Client: The target is an IclR family transcriptional regulator domain-containing protein from Microbacteriaceae, and this is the sequence in use: MPRPLRRPGHGPAVDPDDQPGGGRGPLHATGVGRALLAGRDEEWLRRWFSTPRDRETVHTVIDEAELRAEIERTRARGYATTREQMTLGNVSVAVALPHVGGLPPIAVGLVVHLERVAGAEAERRLSALVVQSAREIHAAIREP
My starting template is a nanobody, with residues numbered sequentially along the chain: EVQLVESGGGLVQAGGSLRLSCVASGITFSKNIMAWYRQPPGNERDWVATIIRRFIFYADSVKGRFTVSRDNAKNTLYLQMNSLEPEDTATYYCWDKNAKIWGQGTLVTVSS

Backbone model:
Amino acid sequence: MPRPLRRPGHGPAVDPDDQPGGGRGPLHATGVGRALLAGRDEEWLRRWFSTPRDRETVHTVIDEAELRAEIERTRARGYATTREQMTLGNVSVAVALPHVGGLPPIAVGLVVHLERVAGAEAERRLSALVVQSAREIHAAIREP
Amino acid sequence: EVQLVESGGGLVQAGGSLRLSCVASGITFSKNIMAWYRQPPGNERDWVATIIRRFIFYADSVKGRFTVSRDNAKNTLYLQMNSLEPEDTATYYCWDKNAKIWGQGTLVTVSS
């Protein structure tokens, strides 16, 4: 079975998993996934949380209360991060893009090894790069 | 008049490659949001890939196998399809979000 990026069951309209194999990554364990979760309403989230979440590593957060705290943190600052949630040694940062009619939900992100983000400053720099990329895309989406 | 015309479809064996072209006339689409979609026989039209400025996004089912590129001088959007599978069989459509137009489609058949 191919390595899924997201699990099916993301909700009605569906984000990157609009195809059976396409959206199979675990939303709780990737930066892109958490960024997309942060854009979902409560009804969608309630349905999503009714399905079990896999523990991809010993560090994977699967608890609903903890994940909801991460969703709120993502909403407040405008980007999602993960550390070793999908793969040991990996850090991810992502930003969800605004909805574009005719397109599935999408997000832009980066994945790097832990060594490249050893301190808070390195994480902030990485986050700023992803946010800047998202702003460029956002501007393009708003153009007539 | 604005038109999108896809070409490059055909019959190919599994594991093979094809390159699709989408030629735009009547506009310069270098800034437009463009996408590739496909419609498998008897099914709904599925999203394949989108280009927004310099950023390209792919459906997970094609990521790593398909590549989008654009030649602004020729007003042409490309879809390079590698490692084709029978599940990739579909009519492929080019879409311009800004102009709100679709092409006529080009049929790709992947035989096992």
């Amino acid at each position: 079975m191919p390595r899924p990026l997201r699990r099916p069951g993301h909700g009605p309209a569906v984000d990157p998993d609009d195809q059976p194999g396409g959206g199979r990554g675990p939303l709780h364990a990737t930066g892109v996934g958490r960024a997309l979760l942060a854009g979902r309403d409560e009804e969608w989230l309630r349905r999503w949380f009714s399905t079990p979440r896999d523990r991809e590593t010993v560090h994977t957060v699967i608890d609903e209360a903890e994940l909801r705290a991460e969703i709120e943190r993502t909403r407040a600052r405008g980007y999602a991060t993960t550390r070793e949630q999908m793969t040991l040694g990996n850090v991810s940062v992502a930003v969800a893009l605004p909805h574009v009619g005719g397109l599935p939900p999408i997000a832009v992100g980066l994945v790097v090894h832990l060594e490249r983000v050893a301190g808070a400053e390195a994480e902030r720099r990485l986050s700023a790069l992803v946010v800047q990329s998202a702003r460029e895309i956002h501007a393009a989406i708003r153009e007539p | 008049e604005v038109q999108l015309v896809e070409s490059g479809g055909g019959l190919v064996q599994a594991g093979g490659s094809l390159r699709l072209s989408c030629v735009a006339s009547g506009i310069t689409f270098s800034k437009n949001i463009m996408a590739w979609y496909r419609q498998p026989p008897g099914n709904e039209r599925d999203w394949v890939a989108t280009i927004i400025r310099r950023f390209i996004f792919y459906a997970d089912s094609v990521k790593g196998r398909f590549t989008v590129s654009r030649d602004n001088a020729k007003n042409t959007l490309y879809l390079q399809m590698n490692s084709l599978e029978p599940e990739d069989t579909a009519t492929y459509y080019c879409w311009d979000k800004n102009a709100k137009i679709w092409g006529q489609g080009t049929l790709v058949t992947v035989s096992s």

Consultant: Every structure and every binding effect we discuss is computed from structure; none has been measured.

Client: The first step changes two neighbours in CDR2, R53L and R54Y. Does this variant lose affinity for the target?

Consultant: Yes, affinity is lost, and the predicted loss is large, so the template stays as it is. In the template, R53 sits against the target's A140, and R54 forms a salt bridge with the target's E136. With L53 and Y54, the model no longer places either residue with confidence. A likely reason is charge: both edits remove a positive side chain from beside an acidic helix residue. The two edits come together, so their shares can't be separated.

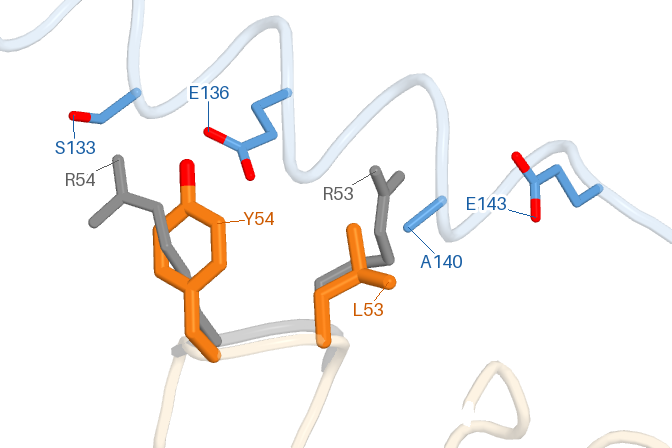
R53L and R54Y near target residues S133, E136, A140 and E143, with the old side chains in gray, the new ones in orange and the target in blue. Each close-up shows one of several predicted models, with close polar atoms joined by dashes; some don't hold up in repeat predictions, and the text doesn't count them.

Client: Now CDR3, with N98R and A99G. Do they raise, lower or preserve binding to the target?

Consultant: They raise it, by a clear predicted margin, and both edits enter the template. N98 only grazes the target's E143 and P144, whereas R98 makes a side-chain H-bond to the backbone of P144. Position 99 has no lasting target contact before or after. The longer, polar arginine probably helps by reaching the target's backbone, but the whole pose also shifts, and the pair doesn't show what A99G adds.

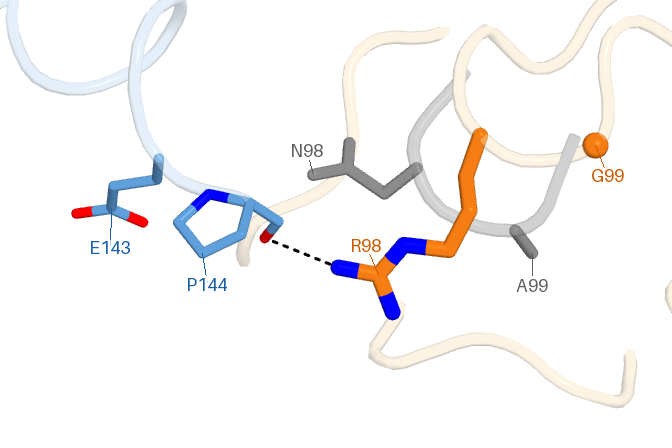
N98R and A99G near target residues E143 and P144.

Client: Back to CDR2, with F55P and I56M. Would ordering this pair give me a better binder than the template?

Consultant: No, a much worse one is predicted, and the template is unchanged. F55 rests on the target's S133, E136 and I137, while I56 has no steady partner. In the variant neither residue is placed reliably. Proline is smaller and has no aromatic ring, so it probably can't cover the same patch. I56M may contribute too.

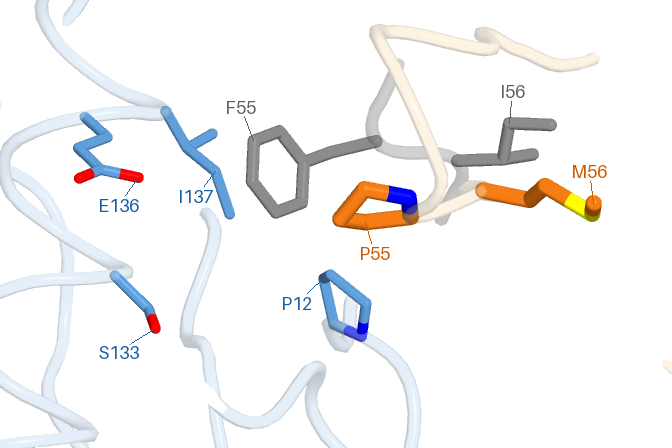
F55P and I56M near target residues P12, S133, E136 and I137.

Client: The next step puts R54N and F55D into CDR2. Is that bad news for the binding of the binder?

Consultant: Yes, it's bad news: binding is predicted to be weaker, and neither edit is kept. N54 loses R54's salt bridge with the target's E136, and D55 keeps only I137 of F55's three contacts. The pose moves as well. Charge offers a plausible reason, since one edit removes a positive group near E136 and the other brings in a negative one.

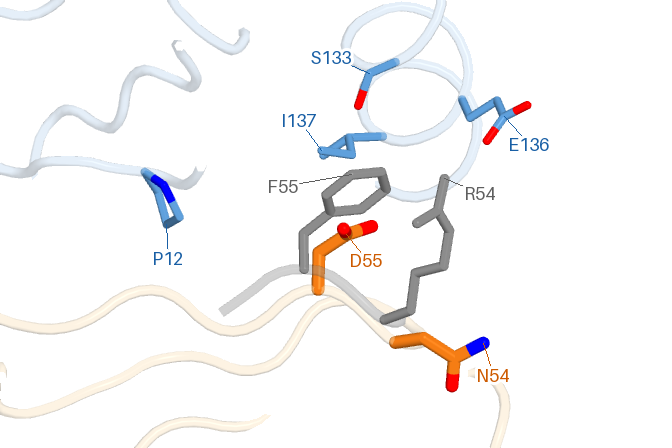
R54N and F55D near target residues P12, S133, E136 and I137.

Client: True or false: R53K with F55I, both in CDR2, would cost the binder some of its binding to the target?

Consultant: True, and the predicted loss is large, so the template holds. In the current template R53 packs against the target's A140 and also forms a salt bridge with its E143, while F55 covers S133, E136 and I137. Neither K53 nor I55 gets a dependable position. K53 keeps the positive charge, so loss of charge can't be the explanation. The swap of a broad aromatic ring for a smaller aliphatic side chain at 55 is a likelier factor, though the pair doesn't prove it.

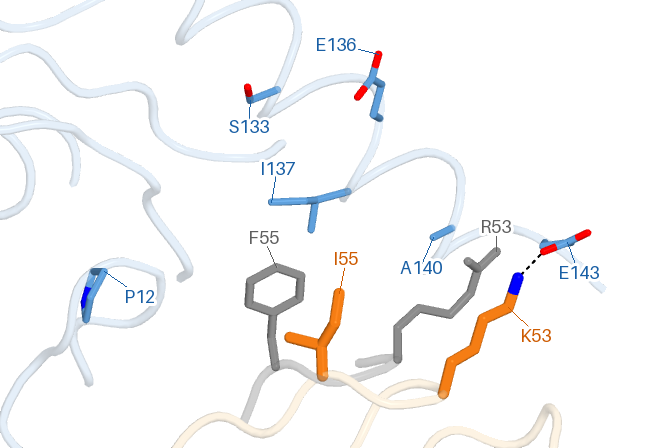
R53K and F55I near target residues P12, S133, E136, I137, A140 and E143.

Client: Next is I56L in CDR2 together with W95Y in CDR3. Does the variant lose affinity?

Consultant: Yes, a large loss is predicted, and the template is retained. W95 packs against the target's G102 and L103, but Y95 has no steady contact in a pose that has shifted. Position 56 has none in either design. Tyrosine is smaller and more polar than tryptophan, which may suit this loop less well, although I56L can't be cleared of blame.

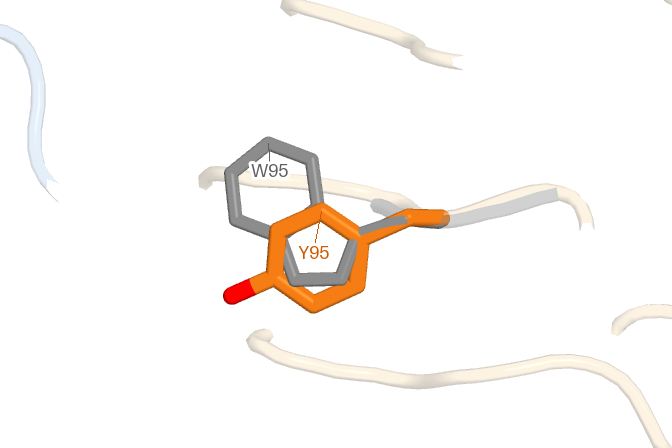
W95Y, with the old binder laid onto the new pose; no target residue is close enough to be drawn.

Client: Consider R53Y and R54N, in CDR2 again. Do they raise, lower or preserve binding?

Consultant: They lower it, by a plain predicted margin, and the template carries on without them. Y53 still packs against the target's A140 but gives up the salt bridge with E143, and N54 gives up the one with E136. The pose shifts too. The loss of two positive charges facing two acidic residues is the probable reason.

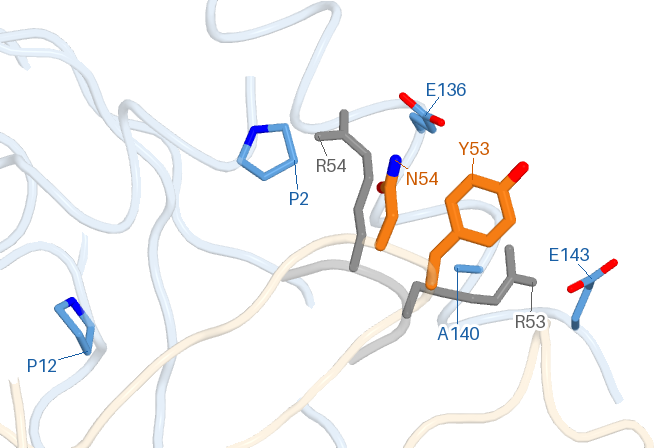
R53Y and R54N near target residues P2, P12, E136, A140 and E143.

Client: Would I33F in CDR1 plus K97R in CDR3 give me a better binder than the template?

Consultant: No, the prediction is a far worse binder, so both edits are dropped. I33 packs against the target's I141, and K97 against its V100. Neither replacement is placed with any certainty. K97R keeps the charge and I33F stays nonpolar, so size may matter: both new side chains are bulkier. Which one does the harm is unknown.

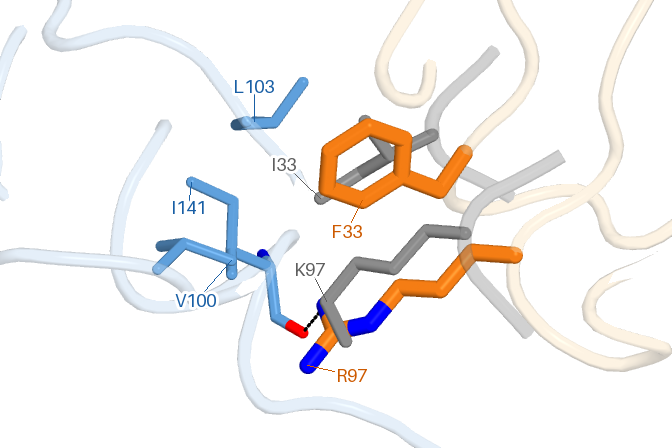
I33F and K97R near target residues V100, L103 and I141.

Client: I'd like to know whether I56Y with F57Y, side by side in CDR2, is bad news for binding.

Consultant: It is, with a large predicted loss, and the template remains in place. F57 packs against the target's L97 and I106, while I56 touches nothing steadily. Both tyrosines lack a trustworthy position. At 57 the edit adds a polar hydroxyl to a ring that faces nonpolar residues, a reasonable suspect, but the bulkier Y56 could also be involved.

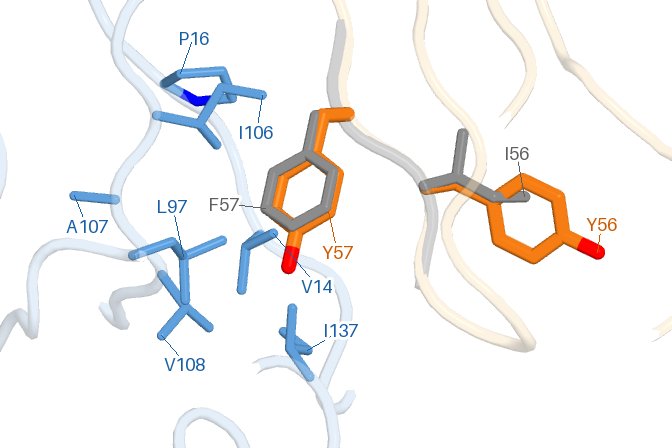
I56Y and F57Y near target residues V14, P16, L97, I106, A107, V108 and I137.

Client: True or false: N32S in CDR1 and I56T in CDR2 would cost the binder some of its binding?

Consultant: False; it is predicted to gain binding, by a clear margin, and both edits join the template. The contacts don't explain why. Neither position has a steady target contact before or after, though the pose as a whole shifts. The two edits are never tried apart, so the gain belongs to the pair.

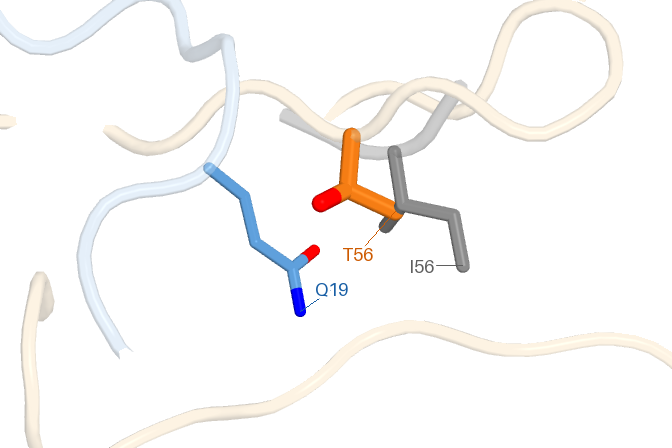
I56T near target residue Q19.

Client: On that new template, K31Y in CDR1 and I52W in CDR2. Does the variant lose affinity?

Consultant: Yes, heavily, according to the prediction, and the template doesn't change. I52 packs against the target's I137 and I141, and K31 has only a marginal contact with E143. The model is unsure where Y31 and W52 belong. Tryptophan is much larger than isoleucine and may not fit between those helix residues, but K31Y also removes a positive charge near E143.

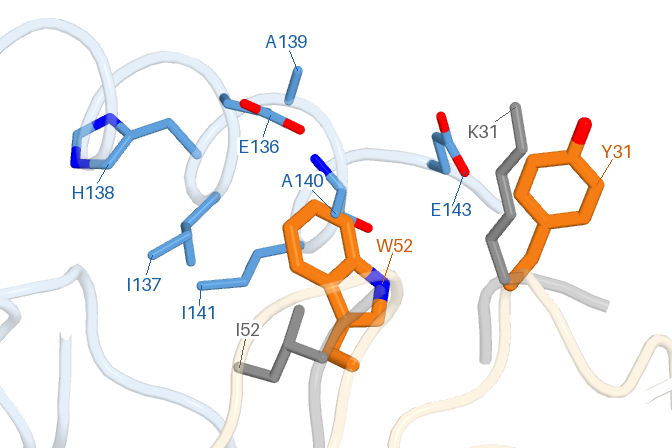
K31Y and I52W near target residues E136, I137, H138, A139, A140, I141 and E143.

Client: Consider I52F with F57Y, both in CDR2. Do they raise, lower or preserve binding?

Consultant: They lower it by a large predicted margin, and the template is left alone. I52 still sits on the target's I137 and I141, and F57 now packs against L97, I106 and V108. Neither new side chain settles into a reliable position. F52 is bulkier and Y57 more polar, and either change could disturb these nonpolar contacts.

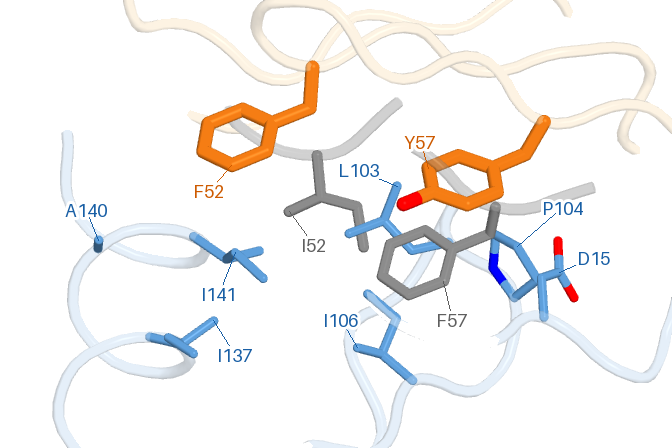
I52F and F57Y near target residues D15, L103, P104, I106, I137, A140 and I141.

Client: T56I and G99A would return CDR2 and CDR3 to residues the starting design had. Would that give me a better binder?

Consultant: No, a much worse one is predicted, and T56 and G99 stay in the template. Neither position touches the target steadily in either version, so direct contacts can't account for the drop. The pose does shift. The result supports keeping T56 and G99 together, without showing which matters more.

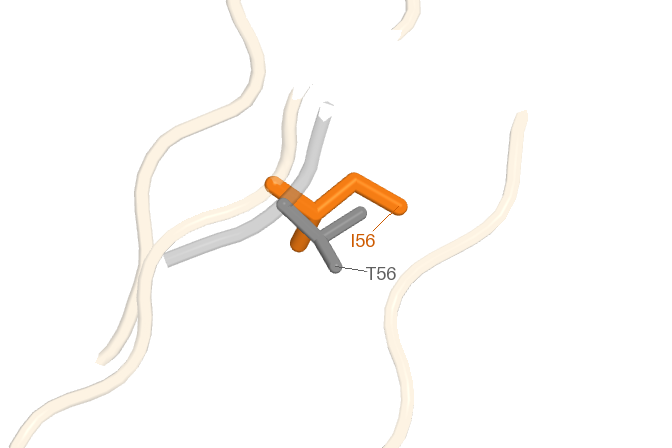
T56I, with the old binder laid onto the new pose; no target residue is close enough to be drawn.

Client: Is I52V with Y58K, again in CDR2, bad news for the binding of the binder?

Consultant: Yes, very bad news by prediction, and the template keeps I52 and Y58. I52 packs against the target's I137 and I141, while Y58 has no steady contact. Both replacements are poorly placed in the model. Valine is slightly smaller than isoleucine and may fill the space less well, but Y58K, which adds a charge, may share the blame.

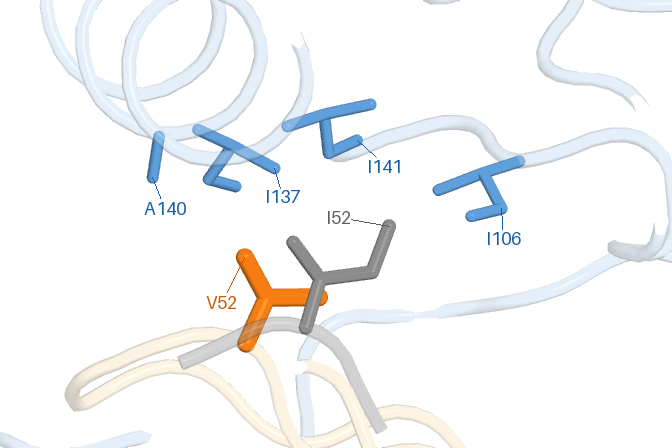
I52V near target residues I106, I137, A140 and I141.

Client: True or false: A35T in CDR1 with F55H in CDR2 would cost the binder some of its binding?

Consultant: True, with a large predicted loss, so neither edit is adopted. H55 keeps the target's I137 but loses S133 and E136. Position 35 merely grazes L103 before and after. The pose shifts, and W95 loses its packing on L103. Histidine is aromatic but smaller and more polar than phenylalanine, which may explain the thinner contact at 55.

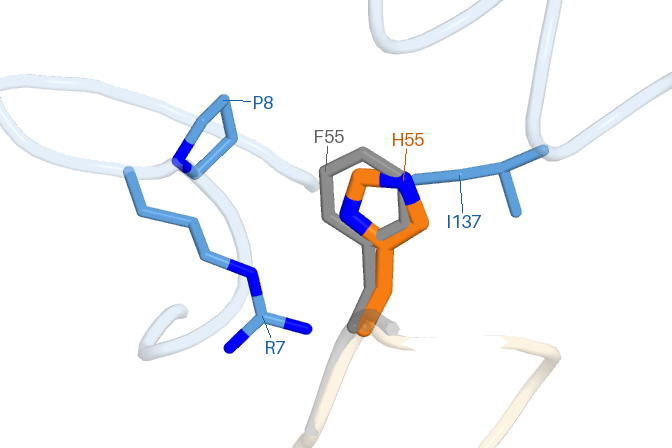
F55H near target residues R7, P8 and I137.

Client: Which design comes out on top, then?

Consultant: The template that carries N98R, A99G, N32S and I56T. It is predicted to bind far better than the starting design, with moderate confidence in its modelled interface. Its sequence: EVQLVESGGGLVQAGGSLRLSCVASGITFSKSIMAWYRQPPGNERDWVATIIRRFTFYADSVKGRFTVSRDNAKNTLYLQMNSLEPEDTATYYCWDKRGKIWGQGTLVTVSS

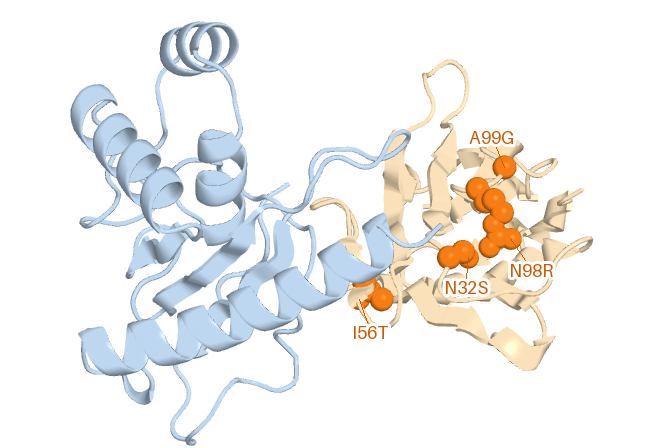
The whole complex, with the target in pale blue, the binder in pale orange and the side chains that differ from the start as orange spheres.

Client: What does this target want from a binder?

Consultant: The predictions favor a nonpolar core flanked by positive charge. In the binder, I33 and I52 meet the target's I137 and I141. Larger and smaller residues at 52 all come with losses, though always beside a second edit. F55 looks best as phenylalanine: proline, aspartate, isoleucine and histidine all appear in losing pairs. F57 faces L97, I106 and V108, where tyrosine loses twice in company. W95 covers G102 and L103, and its one replacement, tyrosine, also loses.

Around that core, arginine is favored at 53 and 54, facing E143 and E136. Lysine at 53 fails alongside F55I, so charge alone may not be enough there. K97 packs on V100, and R98 is favored for its reach to the backbone of P144. S32, T56 and G99 are worth keeping even though their contacts don't say why.

Y37, W47, T50, D60 and K63 also touch the target in the model but are never varied, so leaving them alone is the cautious choice. What to avoid is neutral or acidic residues at 53 and 54, small or polar ones at 55, and changes of size at 52. Testing the paired edits singly would show which of these lessons hold.